Biochemist: The target is an archaeal translation initiation factor 5A-like N-terminal domain-containing protein: MKKSAKEIKKDDEILVAGKKCKVLGIEISDIGKHGKSKVRLELLTPENEKLVIIRPDDYPFEVV

The starting antibody Fv, numbered sequentially along each chain, is: VH: EVQLVQSGAEVKKPGESLKISCKGSGYDFTKSWIGWVRQMPGKGLEWMGMIFPKNSLTSYSPSFQGQVTISADKSITTAYLQWSSLKASDTAMYYCARDVFDEVGPYFAPWGQGTLVTVSS VL: DIVMTQTPLSSPVTLGQPASISCRSSQSLLFDKDIASLSWLQQRPGQPPRLLIYKTDIRLSGVPDRFSGSGAGTDFTLKISRVEAEDVGVYYCMQRLFLPYTFGGGTKVEIK

Structure prediction before any mutation:
């Protein structure tokens, strides 16, 4: 099942870089007249490490 | 011009409370994180945590969780770092820095001028 | 926490000669298709830190082109092609991929 970045919610599990990551947090920026909205995701990896990625709000993720 | 201006130096005694400030100007304060960084005398830099002023979402380094409170008042474009009970080991320079939300732009730019906190008997 | 190890601790350099600073992370900063969130900061004596380079090799506007960054994965380098008197200070690497964000221990550049 796929969701765009803006549809991701806390506690979703998404596939990133071949890893099943749990979403710990999500923040969506407003877009200015000249740019796209961005989504900041805090992720927990299977190795129990927290990391941050930022993607365009329409970026597709595989939800597992 | 984007600026972060911090409150002035503080001389305090152990056990006293303190709240220092970081006022942003020249940008939309609600669209960027403000991070706090400690530099103990003669030491390197330590990330303490950060806040997203739009919704006051905070993230703390585990080393500082429960030791300080990070807050913001977006109506006056100001972020805060506060202690309920200072220790001598809190003596340090404290910086705020803007961490832009956009992955393309520069992050941790600009920095505030720093606030020196001295805690001694 | 991700440990960022800088070498050397001190780099005395003859004016006009190059300097090279190494930063190694305890985990790869290559995640997914992203360019590593590795930054270099300069702290001149008595001043706050100043961003020089972000995303490994992107110079901030107004930073002289004698500063360059490179690296990938766990190994990163800041080079100053010709050290000038104004370059004296402490240089820090910083990673912004893993929480908590962490800095290297710093490298002091000084004129000998």
């Amino acid at each position: 099942m796929k969701k765009s970045a803006k549809e991701i919610k806390k506690d979703d599990e998404i596939l990133v870089a071949g890893k099943k990551c749990k979403v710990l947090g999500i923040e969506i920026s407003d877009i200015g007249k000249h740019g796209k909205s961005k989504v900041r995701l805090e992720l927990l990896t299977p190795e129990n490490e927290k990391l941050v990625i930022i993607r365009p709000d329409d970026y597709p993720f595989e939800v597992v | 011009e984007v600026q972060l201006v911090q409150s002035g130096a503080e001389v305090k005694k152990p056990g006293e409370s303190l709240k220092i400030s970081c006022k942003g100007s020249g940008y939309d304060f609600t669209k960027s994180w403000i991070g706090w960084v400690r530099q103990m005398p003669g030491k390197g830099l330590e990330w303490m945590g950060m806040i997203f002023p739009k919704n006051s979402l905070t993230s703390y380094s585990p080393s500082f969780q429960g030791q300080v409170t990070i807050s913001a008042d977006k109506s006056i474009t100001t972020a805060y770092l506060q202690w309920s009970s200072l220790k001598a080991s809190d003596t340090a320079m404290y910086y705020c820095a803007r961490d832009v939300f956009d992955e393309v732009g520069p992050y941790f730019a600009p920095w505030g001028q720093g606030t020196l906190v001295t805690v001694s008997s | 926490d991700i440990v960022m190890t800088q070498t050397p601790l001190s780099s005395p350099v003859t004016l006009g000669q190059p300097a090279s600073i190494s930063c190694r992370s305890s985990q790869s900063l290559l995640f997914d298709k992203d360019i590593a969130s590795l930054s270099w900061l300069q702290q001149r004596p008595g001043q706050p830190p100043r961003l020089l380079i972000y995303k490994t090799d992107i110079r901030l506007s107004g930073v002289p082109d004698r500063f360059s960054g490179s690296g990938a994965g766990t190994d990163f380098t800041l080079k100053i092609s010709r050290v000038e008197a104004e370059d004296v200070g402490v240089y820090y690497c910083m990673q912004r991929l893993f929480l908590p964000y962490t800095f290297g221990g710093g490298t002091k550049v000084e004129i000998k």

Where do they meet?

Structural biologist: Along several target strands and adjoining loops. Heavy-chain Phe101 lies against target Glu27, Ile28, Ser29 and Arg40. Light-chain CDR-L3 forms backbone hydrogen bonds with target Lys50 and Val52, while CDR-L1 covers a hydrophobic patch and pairs with target Arg55. All structures and outcomes here are computed predictions, untested by experiment.

Biochemist: What happens with heavy-chain Lys54Phe and Glu103Gly?

Structural biologist: The variant comes out far behind the start, with no reliable placement. Lys54 gives up a salt bridge to target Asp30, and Glu103 its packing against target Ile54. Either loss could matter, as could glycine loosening CDR-H3.

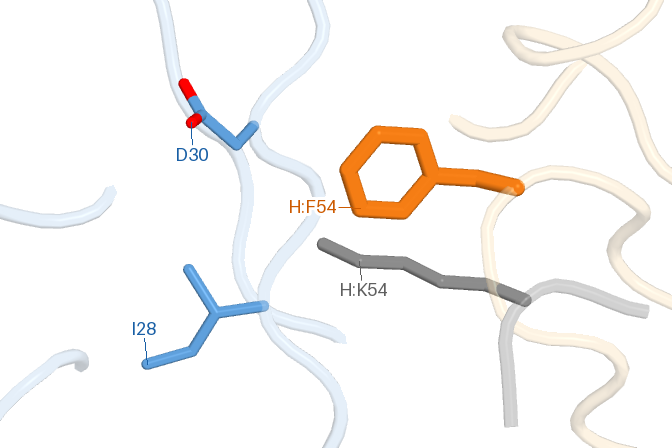
Heavy-chain Lys54Phe, with the old side chain gray, the new one orange, and target Ile28 and Asp30 blue. Dashes in these pictures mark polar contacts in a single prediction; the text follows the consensus of the predictions, so the two can differ.

Biochemist: And heavy-chain Lys54Leu with light-chain Leu99Tyr?

Structural biologist: It underperforms badly in silico, and its position is uncertain. Leucine cannot pair with target Asp30, and tyrosine may be too bulky where Leu99 meets target Glu42 and Val52.

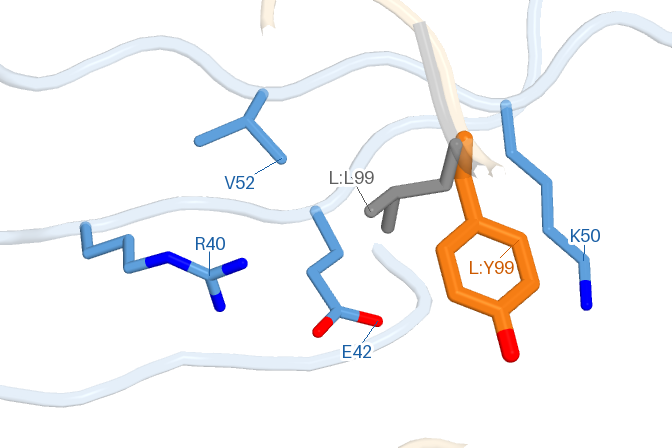
Light-chain Leu99Tyr, overlaid on the earlier pose, with target Glu42, Lys50 and Val52.

Biochemist: What about heavy-chain Phe101Pro with light-chain Phe31Leu and Phe98Trp?

Structural biologist: This is expected to be a much weaker binder, so the start stays. No dependable complex emerges. Proline removes the ring lying across target Glu27 to Ser29, while both light-chain replacements reshape side chains touching target Leu51. Their effects cannot be separated.

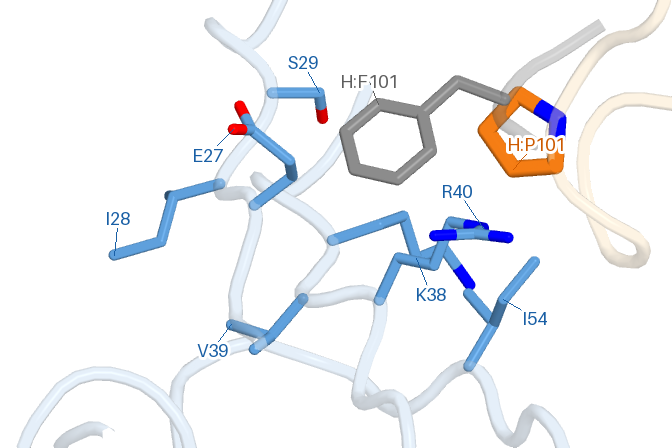
Heavy-chain Phe101Pro, overlaid on the earlier pose, with target Glu27, Ile28, Ser29 and Arg40.

Biochemist: How do heavy-chain Lys31Ser and Val104Tyr fare with light-chain Lys33Asp?

Structural biologist: The modelled interface improves, and all three carry forward. Ser31 only grazes target Asp30, where lysine rested, and position 104 has no lasting contact either way. Asp33 newly brushes target Arg55. Heavy-chain Phe101 gains target Val39, while light-chain Asp32 loses target Ala17. Removing two lysines may suit this lysine- and arginine-rich site.

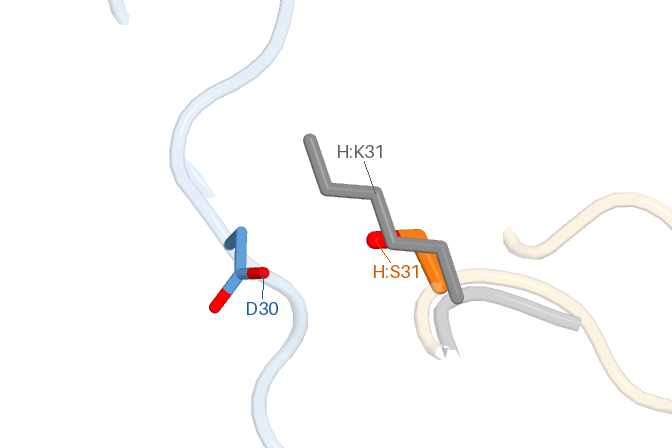
Heavy-chain Lys31Ser beside target Asp30.

Biochemist: From there, heavy-chain Leu57Val and light-chain Arg96Asn?

Structural biologist: That is far inferior by the score to the best design so far. Leu57 rests on target Glu27 and Arg96 skims target Ile54, modest contacts that do not explain why the variant cannot be placed reliably.

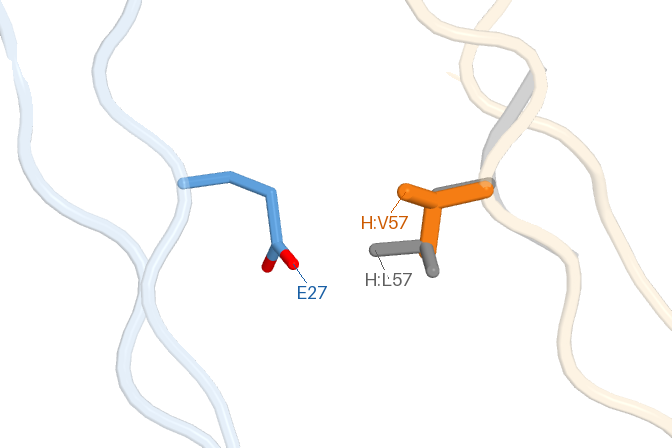
Heavy-chain Leu57Val, overlaid on the earlier pose, with target Glu27.

Biochemist: Heavy-chain Glu103Trp with light-chain Phe31Leu and Tyr101Gln?

Structural biologist: The modelled interface deteriorates sharply, leaving the new contacts unclear. Glu103 by now forms a salt bridge with target Lys38, which tryptophan cannot keep. The light chain also loses rings on the hydrophobic patch and near target Arg40.

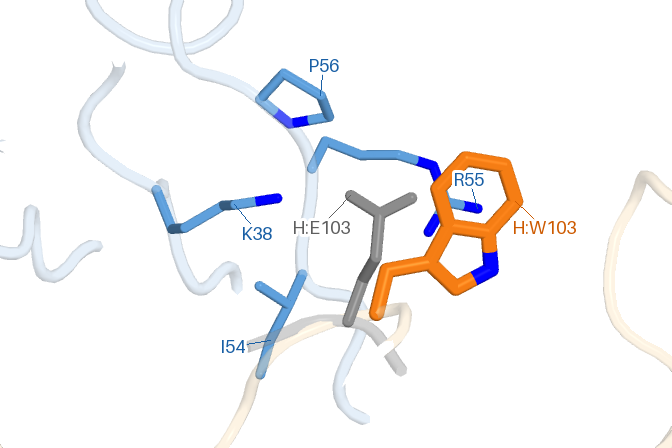
Heavy-chain Glu103Trp, overlaid on the earlier pose, with target Lys38 and Ile54.

Biochemist: What of heavy-chain Phe101Trp and Glu103Leu with light-chain Arg96Met?

Structural biologist: They fall far behind in the prediction, without a settled arrangement. Phe101 fits among target Ile28, Lys38, Arg40 and Ile54, where tryptophan may lack room. Glu103's salt bridge also goes, whereas Arg96 has little contact to lose.

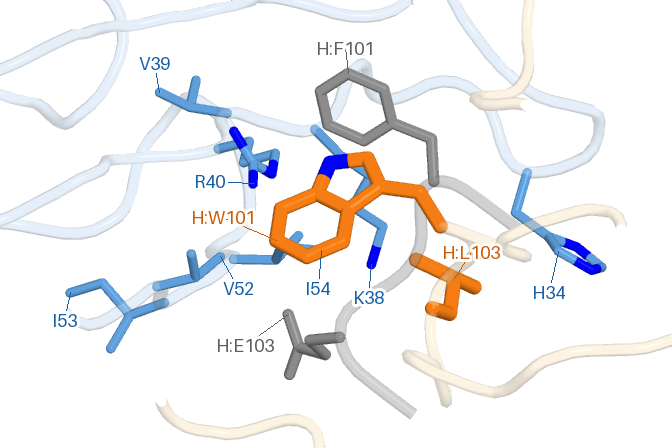
Heavy-chain Phe101Trp and Glu103Leu, overlaid on the earlier pose, with target Lys38, Arg40 and Ile54.

Biochemist: And heavy-chain Lys54Phe with Phe101Tyr?

Structural biologist: Much weaker binding is predicted, with no trustworthy geometry. The charge facing target Asp30 disappears, and tyrosine adds a hydroxyl to a closely surrounded ring. Burying a hydroxyl without a partner can be costly.

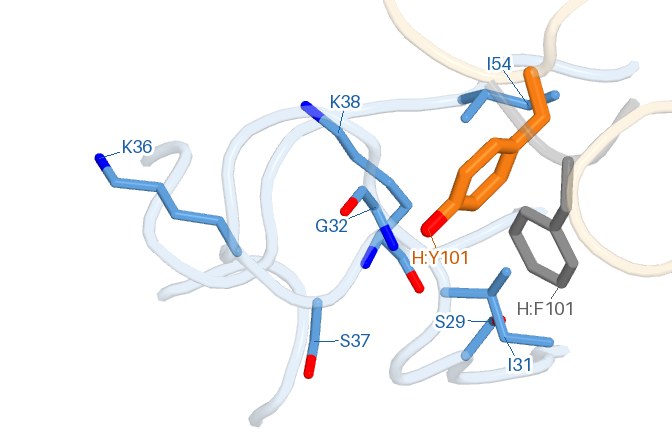
Heavy-chain Phe101Tyr with target Ser29, Lys38 and Ile54.

Biochemist: Suppose heavy-chain Phe101Tyr comes with Glu103Ser instead?

Structural biologist: It too underperforms heavily in silico and docks uncertainly. The shared tyrosine is suspect, but serine also forfeits the salt bridge to target Lys38, so neither replacement is isolated.

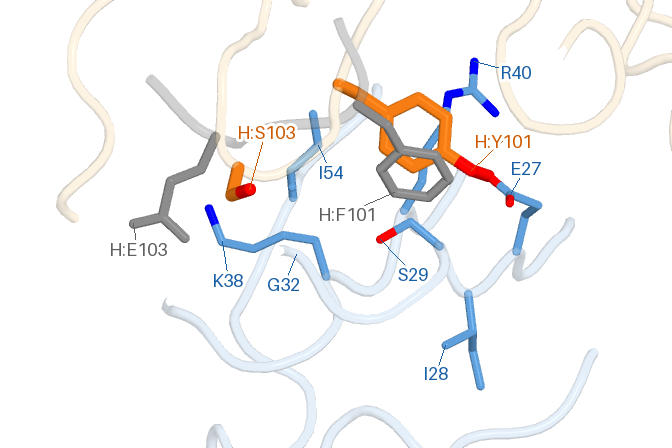
Heavy-chain Phe101Tyr and Glu103Ser with target Glu27, Lys38, Arg40 and Ile54.

Biochemist: What do heavy-chain Asp102Asn and Ala109Gly do?

Structural biologist: They come out ahead in the prediction and are both kept. Position 102 trades a salt bridge with target Lys38 for a hydrogen bond to target Asp30, which a neutral amide plausibly approaches more easily. Heavy-chain Glu103 now reaches target Gly32 and the Lys33 backbone, although heavy-chain Lys54 loses its salt bridge and Leu57 its packing. Position 109 stays off the target, so any contribution is probably indirect.

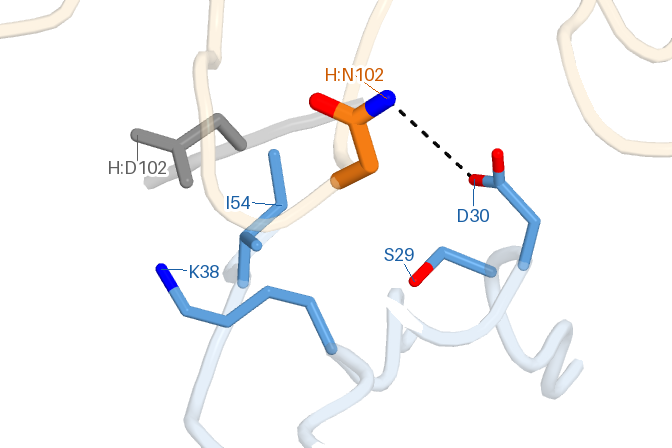
Heavy-chain Asp102Asn with target Asp30 and Lys38.

Biochemist: How about light-chain Phe31Asn and Leu97Val?

Structural biologist: The variant is about level by the score and is not adopted. Position 31 exchanges packing on target Val16, Ala17, Leu51 and Ile53 for a hydrogen bond to target Arg55, which may compensate. Val97 loses target Leu51 but retains the backbone bond to Val52.

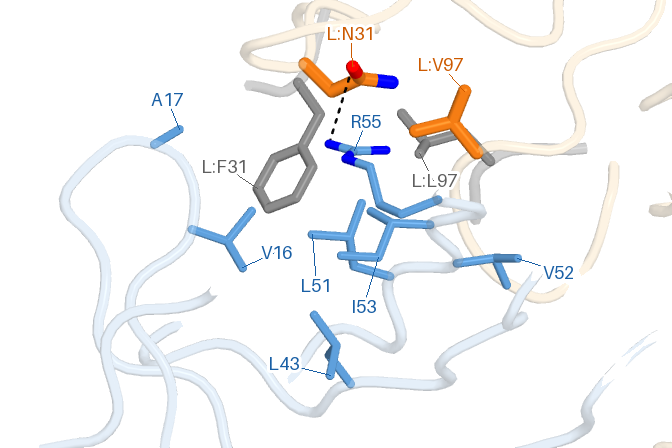
Light-chain Phe31Asn and Leu97Val with target Val16, Leu51, Val52 and Arg55.

Biochemist: And heavy-chain Trp33Asp with Glu103Asn?

Structural biologist: The modelled interface deteriorates greatly and loses definition. Trp33 spreads over target Glu27 and Arg40; aspartate offers less surface and might repel Glu27. Shortening residue 103 may also break its bond to the target Lys33 backbone.

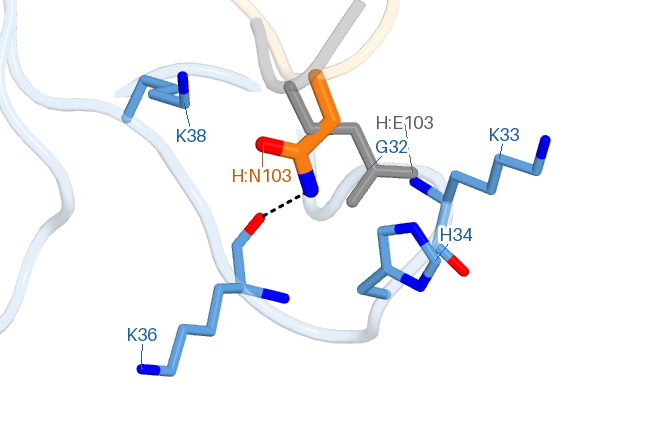
Heavy-chain Glu103Asn with target Gly32, Lys33 and His34.

Biochemist: Heavy-chain Phe101Trp with light-chain Arg96Tyr and Leu97Thr?

Structural biologist: That combination is far inferior by the score and yields no convincing complex. Tryptophan again may crowd Phe101's niche. Threonine also puts polarity beside target Leu51, and tyrosine replaces an arginine that grazes target Val52, so the cause stays open.

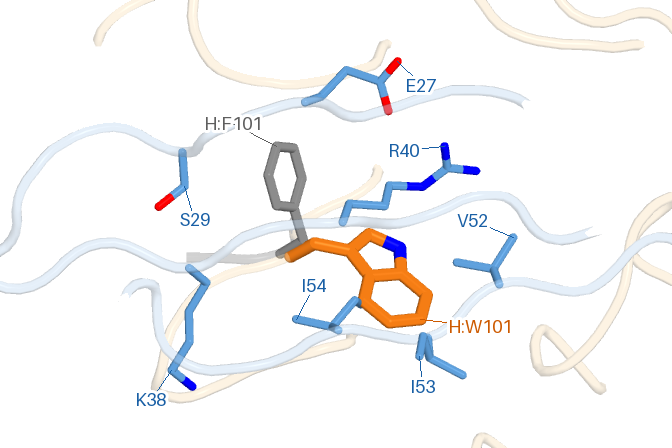
Heavy-chain Phe101Trp, overlaid on the earlier pose, with target Glu27, Arg40 and Ile54.

Biochemist: What follows from heavy-chain Tyr104Phe and light-chain Asp32Asn?

Structural biologist: The variant is expected to be a weaker binder. Asn32 keeps target Val16 and hydrogen-bonds to Tyr59, but loses target Ala17 and the Arg55 salt bridge, perhaps a poor exchange. Phe104 also drops tyrosine's faint contact with target Lys33.

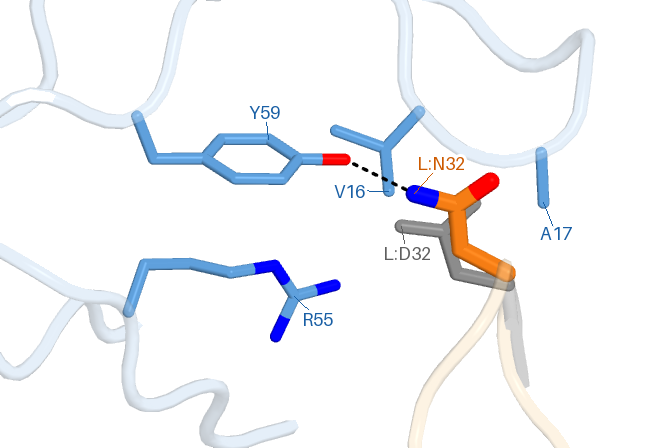
Light-chain Asp32Asn with target Val16, Ala17, Arg55 and Tyr59.

Biochemist: And heavy-chain Leu57Asp with light-chain Leu99Ile?

Structural biologist: This outperforms the best design so far in silico and takes its place. Ile99 keeps the backbone bond to target Lys50 and the packing on Lys50 and Val52, but leaves Glu42. Asp57 puts a like charge near target Glu27, which leucine hardly reached. These contacts do not readily explain the gain.

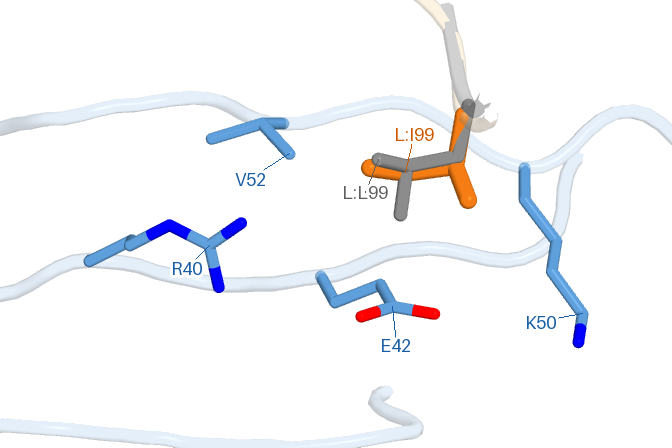
Light-chain Leu99Ile with target Glu42, Lys50 and Val52.

Biochemist: What about heavy-chain Asn55Asp with light-chain Ile99Leu?

Structural biologist: It comes out behind in the prediction. Leucine regains target Glu42, and position 55, previously out of contact, brings another negative charge near target Glu27. Accumulating repulsion, a preference for isoleucine, or both could be responsible.

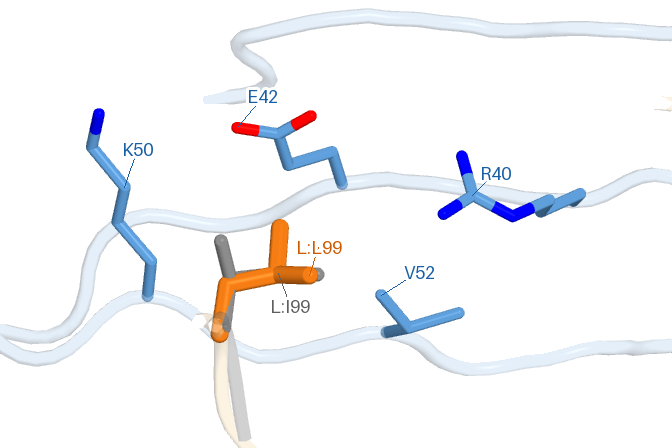
Light-chain Ile99Leu with target Glu42, Lys50 and Val52.

Biochemist: Which design leads overall?

Structural biologist: The one with heavy-chain Lys31Ser, Leu57Asp, Asp102Asn, Val104Tyr and Ala109Gly, plus light-chain Lys33Asp and Leu99Ile. It is far superior to the start by the score: VH: EVQLVQSGAEVKKPGESLKISCKGSGYDFTSSWIGWVRQMPGKGLEWMGMIFPKNSDTSYSPSFQGQVTISADKSITTAYLQWSSLKASDTAMYYCARDVFNEYGPYFGPWGQGTLVTVSS VL: DIVMTQTPLSSPVTLGQPASISCRSSQSLLFDDDIASLSWLQQRPGQPPRLLIYKTDIRLSGVPDRFSGSGAGTDFTLKISRVEAEDVGVYYCMQRLFIPYTFGGGTKVEIK

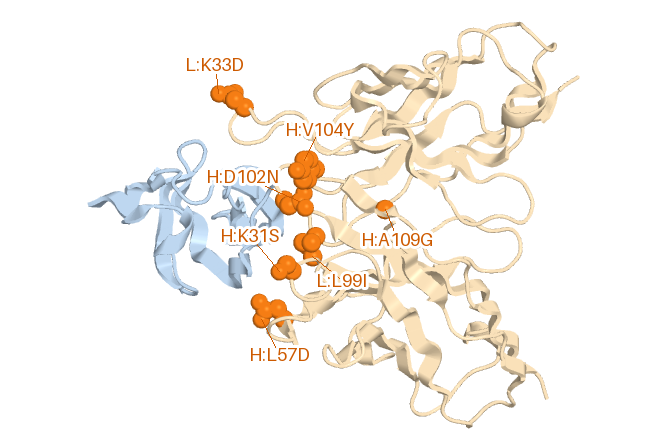
The final complex, with the target pale blue, the binder pale orange and side chains differing from the start as orange spheres.

Biochemist: So what does this target want from a binder?

Structural biologist: On the heavy chain, the predictions favor Phe101 and Trp33 as aromatic surfaces against target Glu27 and Arg40, with Asn102 and Glu103 hydrogen-bonding to the target loop from Asp30 to Lys33. On the light chain, they favor acidic Asp32 and Asp34 beside target Arg55, and aliphatic residues at 97 and 99, possibly best with isoleucine at 99, whose backbones pair with target Val52 and Lys50. Light-chain position 31 can either pack as phenylalanine or hydrogen-bond as asparagine.

They argue against replacing heavy-chain Trp33, Phe101 or Glu103, making heavy-chain Lys54 hydrophobic, neutralizing light-chain Asp32, or crowding acids around target Glu27. Because every variant combines replacements, each single-position preference remains an inference.